Side-chain swaps in a minibinder against a Leisingera NIPSNAP family protein

Target, a NIPSNAP family protein from Leisingera (possibly a single domain of it): MLYDLRTYRCRPGTMRRQLDFYAEQGFDAQRRHLGEPLFYGSVETGDVNSYVHLWQYRDAADRQTRRAALYKDPDWLEYRTRGAAFGYQTEQHNTLLRPAAFWTPPHQD

Starting binder: MKKDDYGVYDPGSFSLDVVVDGNILYIEIFMVSKKGSTAVILEYNADDDELTVEAYSVKGKGDVKLSKAQEKIVERVLEQAKKLLR

Co-folded model of the target and the binder:
Amino acid sequence: MLYDLRTYRCRPGTMRRQLDFYAEQGFDAQRRHLGEPLFYGSVETGDVNSYVHLWQYRDAADRQTRRAALYKDPDWLEYRTRGAAFGYQTEQHNTLLRPAAFWTPPHQD
Amino acid sequence: MKKDDYGVYDPGSFSLDVVVDGNILYIEIFMVSKKGSTAVILEYNADDDELTVEAYSVKGKGDVKLSKAQEKIVERVLEQAKKLLR
């Protein structure tokens, strides 16, 4: 299994607008190709102008296949294009993670 | 960049995602210009030096030709990403 932890920083005062925009115009497209995220939420303490979400894949090839399909989806490209124009997000990080050998994911197939 | 932790700032024009899996690089580049947006999907296999490039645009009809400036960006990204291979 491969996990992709994504962190997005927003300009102060814009995170709610970004999340509302995503819920309306990006979430269905992303779920359609990537499946349900394991977590999607905002940071309560620390860097509070940030939100995080976690995606699960079988391996890097599976991630590439599903993300390539996502970027072929015109709904996703439109969401990304409009998002760039709004400019709410200032930073994006993604960290790829592999589970420890002793750990079993809670909802493993 | 020693980890699979790739961050980009988004001033409204560029984002990048790079993944290393053995001798294969998986790369996504999203670029916004005055002409619109372009997603470039790269797969490079160092074992046989093969590169697959696909480009998509919200306004395009599928296969989108990259501008010379965009091709240079892709080439530089690939050069830097190859440094992550063992």
């Amino acid at each position: 299994m491969l996990y992709d932890l994504r962190t997005y920083r927003c300009r102060p005062g814009t995170m709610r607008r970004q999340l509302d925009f995503y819920a309306e115009q990006g979430f269905d497209a992303q779920r359609r190709h990537l499946g349900e995220p394991l977590f999607y939420g905002s940071v309560e303490t620390g860097d509070v102008n940030s939100y995080v979400h976690l995606w699960q894949y079988r391996d890097a090839a599976d991630r590439q296949t599903r993300r390539a399909a996502l970027y072929k989806d015109p709904d996703w490209l439109e969401y990304r294009t409009r998002g760039a124009a709004f400019g709410y997000q200032t930073e994006q990080h993604n960290t790829l993670l592999r589970p420890a050998a002793f750990w079993t994911p809670p909802h493993q197939d | 960049m020693k980890k699979d932790d790739y961050g980009v700032y988004d001033p409204g024009s560029f984002s990048l995602d790079v993944v290393v899996d053995g001798n294969i690089l998986y790369i996504e580049i999203f670029m916004v210009s005055k002409k619109g947006s372009t997603a470039v999907i790269l797969e490079y296999n160092a074992d046989d030096d093969e590169l697959t490039v696909e480009a998509y645009s919200v306004k395009g009809k599928g296969d989108v030709k990259l501008s010379k400036a965009q091709e240079k960006i892709v080439e530089r990204v690939l050069e830097q990403a190859k440094k992550l291979l063992r």

All structures and binding effects described here were computed, not measured in a laboratory.

Step 1. Binder aspartate 21 was changed to phenylalanine, and phenylalanine 30 to aspartate. Asp21, on the first strand, had rested against target Ala60, and Phe30, on the second, against target Tyr71 and Arg80. With these swaps, the binder was predicted to bind far less readily than the starting design and could not be placed reliably. Replacing an interface ring with a small charged group was a plausible cause, although added bulk at position 21 may have contributed. The starting design remained the current lead.

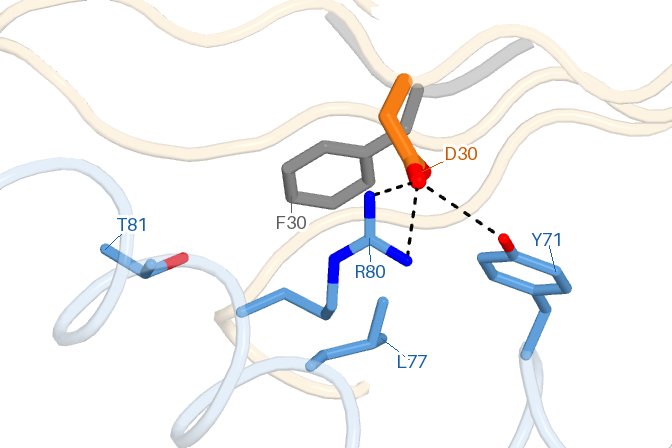
Phenylalanine 30 to aspartate near target Tyr71, Leu77, Arg80 and Thr81, with the old side chain gray, the new one orange and target residues blue. In every panel, a dashed line is a polar contact in that particular model; some don't hold up in repeat predictions, and the text doesn't count them.

Step 2. The swaps were glutamate 28 to arginine and tyrosine 56 to alanine. Glu28, on the second strand, had touched target Tyr71 and formed a salt bridge with Arg67; Tyr56, on the fourth, had lain against target Lys72. Predicted affinity fell sharply relative to the current lead, and no dependable complex emerged. Arginine may have been repelled by target Arg67, while alanine offered Lys72 little surface. Neither swap was kept.

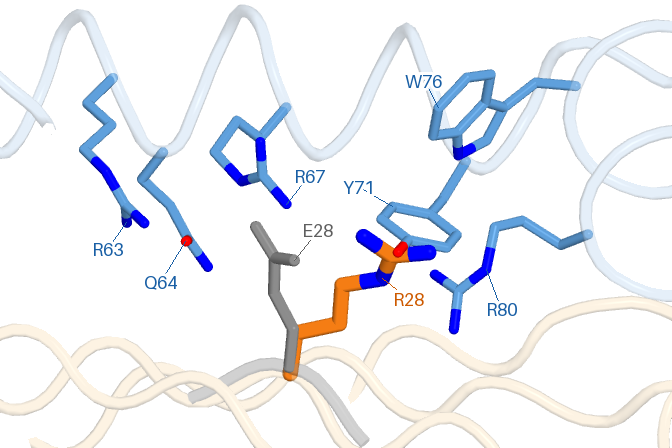
Glutamate 28 to arginine, overlaid on the earlier pose, with target Arg63, Gln64, Arg67 and Tyr71.

Step 3. Loop aspartate 10, whose backbone had hydrogen-bonded to that of target Thr90, was changed to tyrosine. The variant kept roughly the same computed affinity and was not adopted. Tyr10 only grazed target Gln92, and the Thr90 bond disappeared. Binder Asp17 also lost a hydrogen bond to target Asn94, while binder Phe30 reached target Leu77. The lost bonds apparently mattered little or were compensated.

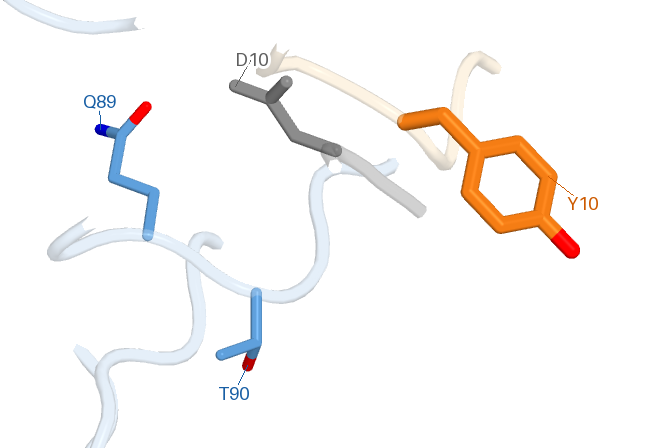
Aspartate 10 to tyrosine beside target Gln89 and Thr90.

Step 4. Tyrosine 26 was changed to phenylalanine, and alanine 39 to tyrosine. Tyr26, on the second strand, had covered target Ala60, Ala61 and Gln64; Ala39, on the third, had faced target Tyr71. The binder was now expected to bind much less readily, and both swaps were dropped. Each new ring retained its predecessor's partners. Binder Ile41 reached target Ala68 and binder Tyr56 hydrogen-bonded to target Lys72, but binder Val8 lost its backbone bond to target Gln92. The contacts did not explain so large a decline.

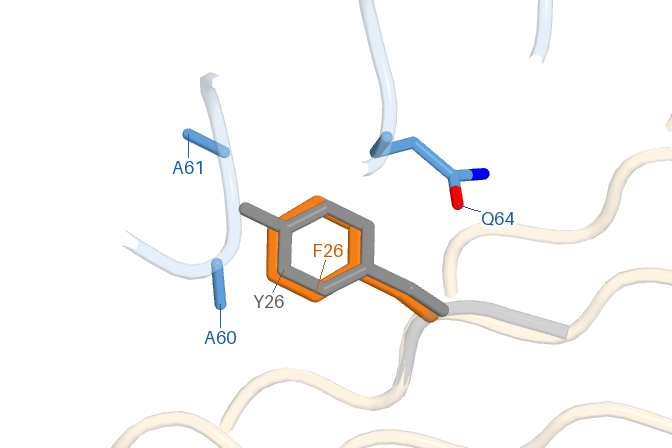
Tyrosine 26 to phenylalanine beside target Ala60, Ala61 and Gln64.

Step 5. The swaps were valine 8 to glutamine and serine 37 to isoleucine. Val8, in a loop, had met target Gln92 through packing and a backbone hydrogen bond; Ser37, on the third strand, had hydrogen-bonded to target Thr81. Modelled affinity fell, and the current lead stood. Gln8 made no lasting contact, while Ile37 leaned on target Arg80 and Thr81 without a hydrogen bond. The added packing, including binder Ile41 against target Ala68, seemingly did not offset the losses.

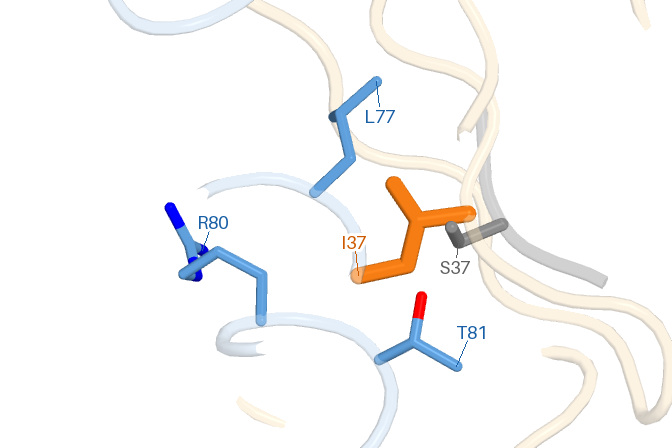
Serine 37 to isoleucine beside target Leu77, Arg80 and Thr81.

Step 6. Aspartate 4 was changed to glutamate, and serine 37 to asparagine. Binder Asp4, in a loop, had no persistent partner, whereas Ser37 had bonded to target Thr81. The variant lost predicted affinity and was set aside. Glu4 stayed unengaged and Asn37 preserved the hydrogen bond, though binder Val8 lost its backbone bond to target Gln92. Together with step 5, this hinted that position 37 suited a small residue, but neither step isolated it.

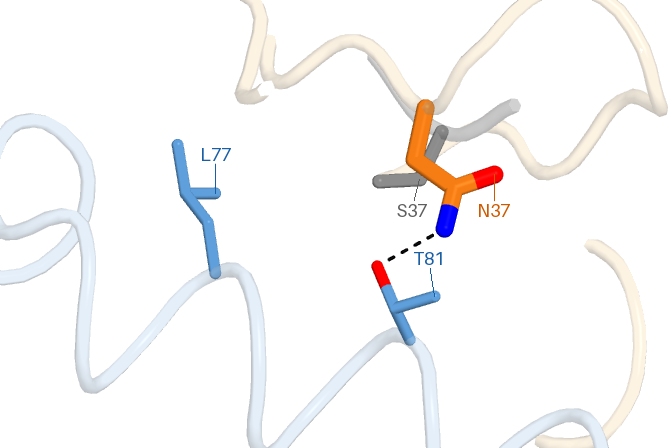
Serine 37 to asparagine beside target Leu77 and Thr81.

Step 7. The swaps were glycine 7 to phenylalanine, alanine 39 to tyrosine and valine 58 to proline. Gly7 had brushed target Gln92 and His93, Ala39 had faced target Tyr71, and loop residue Val58 had touched target Leu77. The resulting binder was predicted to bind less readily and was not kept. Phe7 found no stable partner, Tyr39 met target Tyr71 and Leu77, and Pro58 retained Leu77. Binder Ile41 and Tyr56 gained the same contacts as in step 4. Tyr39, common to both steps, may have been too bulky, though the loop swaps could also have restricted the backbone.

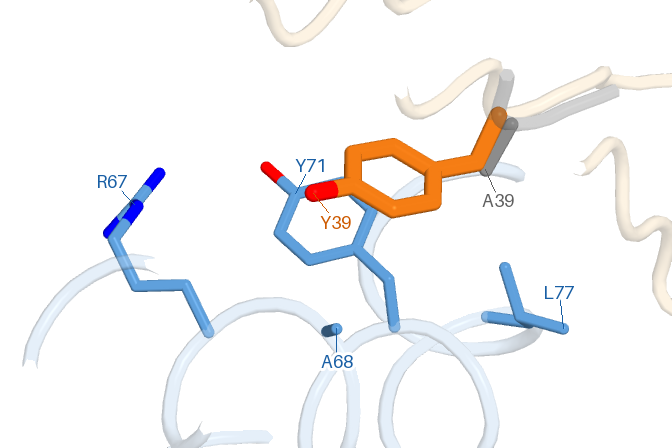
Alanine 39 to tyrosine beside target Arg67, Ala68, Tyr71 and Leu77.

Step 8. Alanine 39, facing target Tyr71, was changed to glutamate, and serine 57, a fourth-strand residue in marginal contact with target Leu77, to aspartate. Computed affinity dropped steeply, leaving the binding arrangement uncertain and the current lead unchanged. Carboxylates are costly to strip of water, which probably made them poor neighbors for these largely nonpolar side chains.

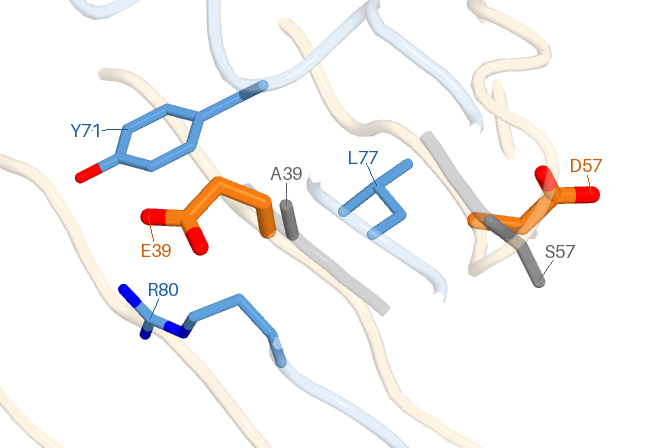
Alanine 39 to glutamate and serine 57 to aspartate near target Tyr71, Leu77 and Arg80.

Step 9. Valine 58, which had touched target Leu77, was changed to lysine. The variant approximately kept its predicted affinity and did not replace the current lead. Lys58 gave up Leu77 for a salt bridge with target Glu78. The exchange seemed about even, suggesting that this loop position accepted polar as well as nonpolar contacts.

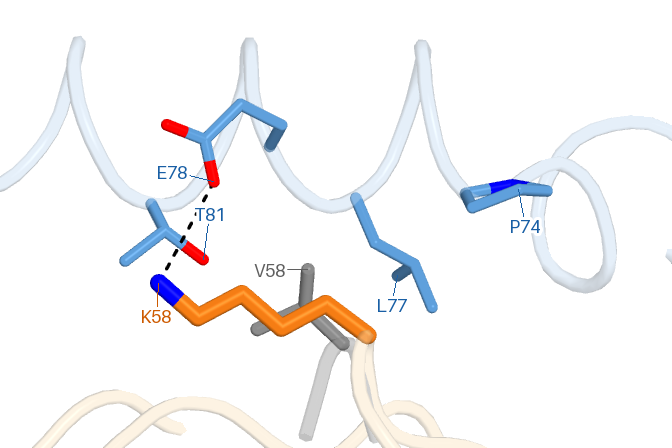
Valine 58 to lysine beside target Pro74, Leu77, Glu78 and Thr81.

Step 10. Glutamate 28, which had touched target Tyr71 and paired with Arg67, was changed to isoleucine. The binder was now predicted to bind far more readily, and it became the current lead. Ile28 nestled against target Gln64, Arg67 and Tyr71. Binder Ile27 gained a backbone hydrogen bond to target Gln64, and binder Phe30 and Ile41 reached target Leu77 and Ala68, respectively. Binder Val8 lost its backbone bond to target Gln92, and binder Asp17 lost both a salt bridge with target Arg6 and an unfavorable approach to target Asp4. A branched hydrocarbon probably fitted the tyrosine ring and the aliphatic stem of arginine better than a charged group did, seating the sheet more snugly against the helix.

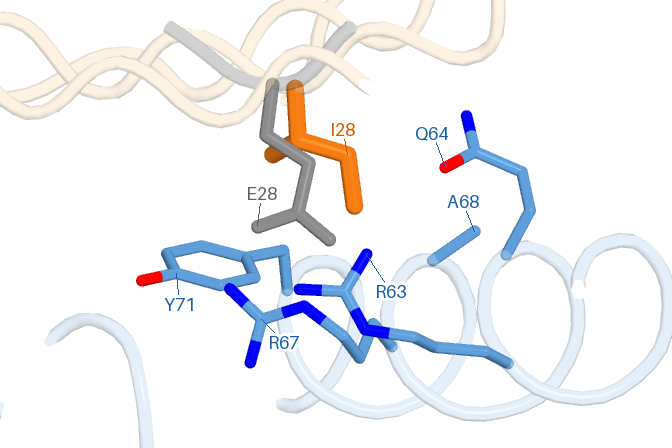
Glutamate 28 to isoleucine beside target Arg63, Gln64, Arg67, Ala68 and Tyr71.

Step 11. The swaps were aspartate 21 to histidine, alanine 39 to isoleucine and isoleucine 41 to methionine. Asp21 had touched target Ala60, Ala39 target Tyr71, and third-strand Ile41 target Ala68 and Lys72. Expected affinity fell far below that of the current lead, with no trustworthy placement, and all were discarded. Crowding was plausible, since every enlargement at positions 21 and 39 had accompanied a loss, but no single swap could be blamed.

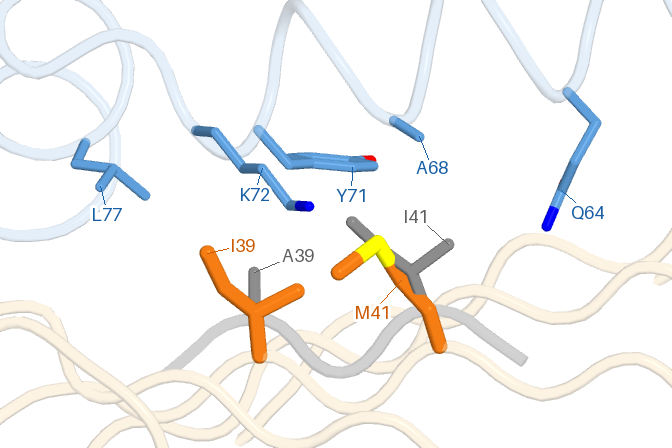
Isoleucine 41 to methionine and alanine 39 to isoleucine near target Gln64, Ala68, Tyr71, Lys72 and Leu77.

Step 12. Tyrosine 26, lying over target Ala60, Ala61 and Gln64, was changed to phenylalanine, this time alone. The variant retained about the same modelled affinity, and the current lead stayed. Phe26 preserved those contacts, so the hydroxyl appeared dispensable. This pointed to Tyr39 as the likelier liability in step 4, although that step used an earlier design.

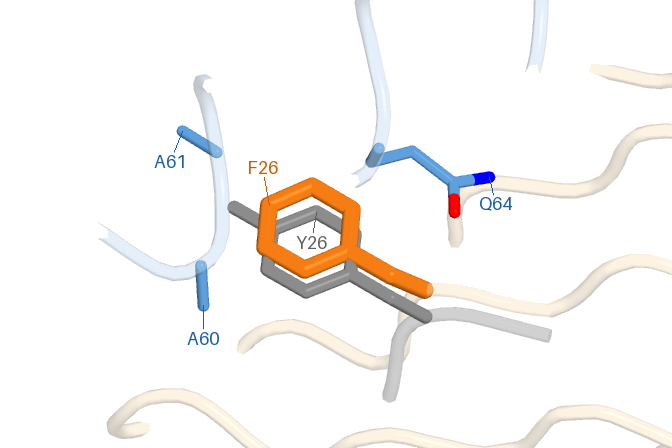
Tyrosine 26 to phenylalanine with target Ala60, Ala61 and Gln64.

Step 13. The same tyrosine 26 was changed to glutamate. This binder was computed to bind much less readily and was rejected. It settled in a different position, with Glu26 touching and backbone-bonded to target Gln64 but clear of both alanines. Binder Val19 moved from target Leu96 to Gln64, and binder Ile28 reached target Ala68, while binder Asp21 and Ile27 lost their contacts with target Ala60 and Gln64, respectively. The small alanine side chains presumably needed a broad ring to cover them.

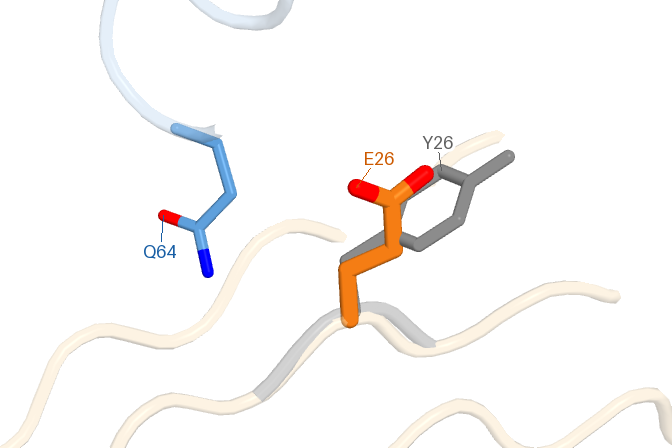
Tyrosine 26 to glutamate beside target Gln64, with the old binder superimposed on the new pose.

Step 14. The swaps were phenylalanine 14 to glutamate and valine 58 to asparagine. Phe14, on the first strand, had lacked a regular partner; Val58 had touched target Leu77 and Glu78. Predicted affinity rose, and the variant became the current lead. The binder shifted, with Asn58 retaining target Leu77 and hydrogen-bonding to Thr81, while Glu14 remained unengaged. The new bond may have helped, as may a more favorable charge near this arginine-rich surface; the effects were not separated.

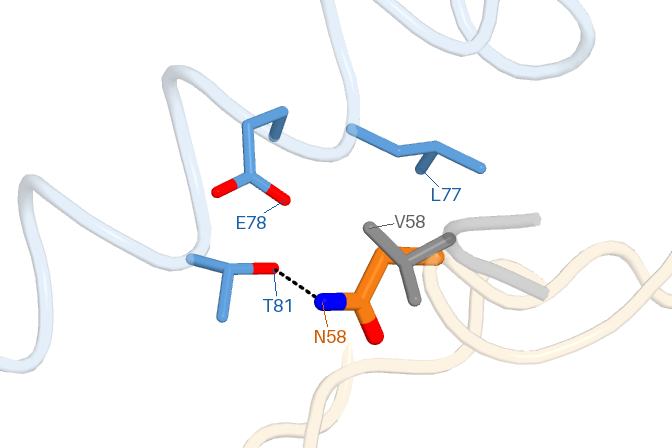
Valine 58 to asparagine beside target Leu77, Glu78 and Thr81.

Step 15. Glycine 36 was changed to methionine, and glutamate 54 to phenylalanine. Gly36, on the third strand, had skimmed target Thr81; Glu54, on the fourth, had formed a salt bridge with target Lys72. The variant lost much predicted affinity, gave no credible complex and was dropped. Removing the charge pair was one possible cause, and replacing a compact, flexible glycine was another.

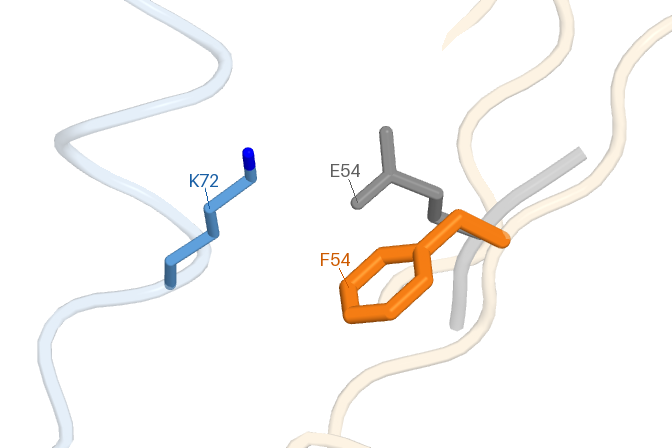
Glutamate 54 to phenylalanine, overlaid on the earlier pose, beside target Lys72.

Step 16. The first strand received serine 15 to asparagine, aspartate 17 to asparagine and valine 19 to isoleucine. Ser15 had lightly touched target Tyr71, Arg80 and Gln92, Asp17 had paired with target Arg63, and Val19 had met target Leu96. The binder was predicted to bind less readily, so the current lead stood. In an altered pose, Asn15 grazed target Arg80, Asn17 hydrogen-bonded to Arg63, and Ile19 retained Leu96. Binder Glu14 gained a salt bridge with target Arg80 and contact with Gln92. Neutralizing position 17 beside the target's arginines was a likely, though unisolated, cost.

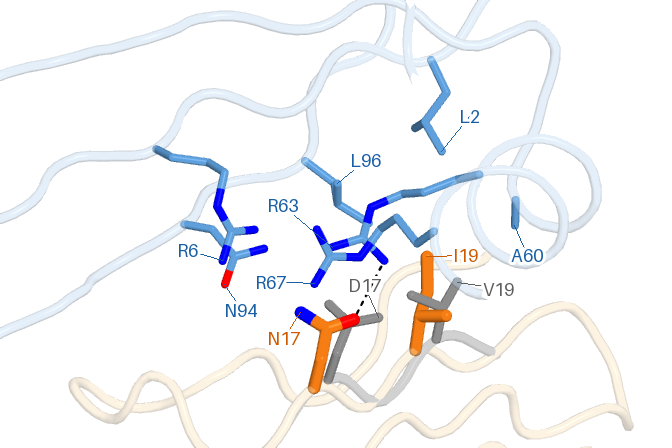
Aspartate 17 to asparagine and valine 19 to isoleucine near target Arg6, Arg63, Arg67, Asn94 and Leu96.

Step 17. The swaps were leucine 42 to isoleucine, glutamate 43 to asparagine and arginine 86 to glutamine. The backbone of third-strand Leu42 had hydrogen-bonded to target Gln64; neighboring Glu43 and terminal Arg86 had no consistent partners. Computed affinity rose, and all were carried into the current lead. Ile42 kept the bond, Asn43 brushed target Gln64, and Gln86 stayed free. These small differences did not account for the gain, though isoleucine's preference for strands might have steadied the sheet.

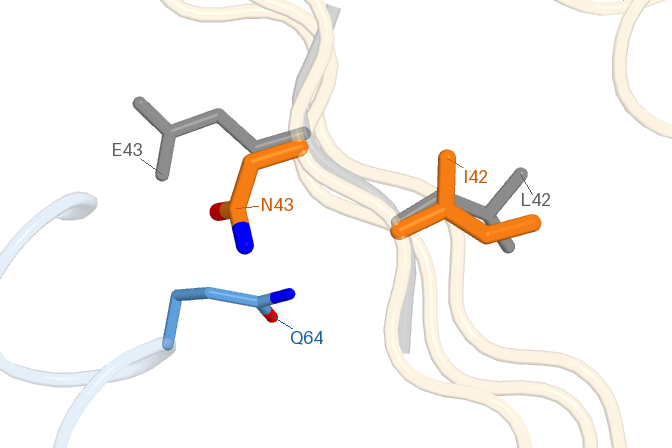
Leucine 42 to isoleucine and glutamate 43 to asparagine beside target Gln64.

Step 18. Phenylalanine 30, set among target Tyr71, Leu77 and Arg80, was changed to tyrosine, and isoleucine 42, backbone-bonded to target Gln64, to valine. The variant suffered a large predicted loss of affinity, could not be positioned with confidence and was not kept. As with aspartate in step 1, a polar group at position 30 may have been unwelcome, although the smaller Val42 could also have loosened the fold.

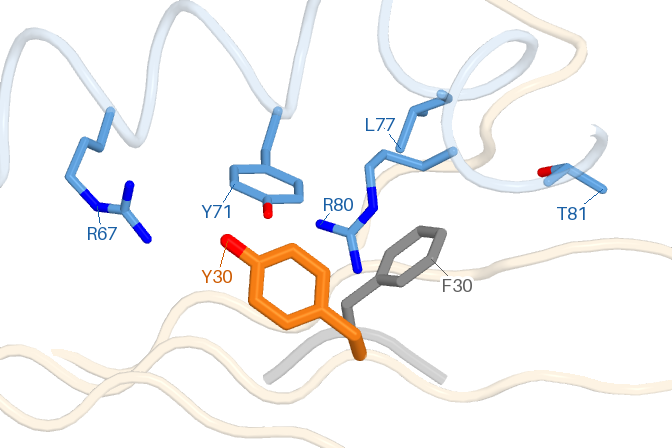
Phenylalanine 30 to tyrosine, overlaid on the earlier pose, with target Arg67, Tyr71, Leu77, Arg80 and Thr81.

The best design came from step 17 and carried Glu14, Ile28, Ile42, Asn43, Asn58 and Gln86. It had a confidently modelled interface and was predicted to bind far better than the starting binder.

Final binder: MKKDDYGVYDPGSESLDVVVDGNILYIIIFMVSKKGSTAVIINYNADDDELTVEAYSNKGKGDVKLSKAQEKIVERVLEQAKKLLQ

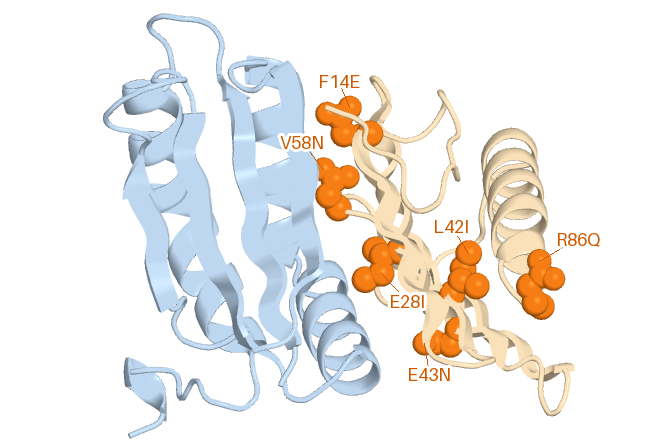
The final complex, with the target pale blue, the binder pale orange and side chains differing from the start as orange spheres.

Overall, the predictions favored a binder sheet with a nonpolar center laid against the target's helices. The firmest evidence, from single swaps, supported isoleucine at binder position 28, against target Gln64, Arg67 and Tyr71, and an aromatic ring at 26, over target Ala60 and Ala61. Combined swaps suggested keeping Phe30 among target Tyr71, Leu77 and Arg80, and a small residue at 39 facing Tyr71. Binder Val19 and Ile41 added packing against target Leu96 and Ala68, respectively.

Around this center, the favored design used complementary polar groups. Binder Asp17 paired with target Arg63 and Arg67, and binder Glu54 with target Lys72. Binder Ser15, Ser37 and Asn58 hydrogen-bonded to target Arg80, Thr81 and Glu78, respectively, in the final model, while the backbone at binder positions 27 and 42 held target Gln64. The predictions argued against charge at 26 or 28 and, more tentatively, against polar groups at 30, extra bulk at 21, 37 or 39, and removal of the acids at 17 and 54.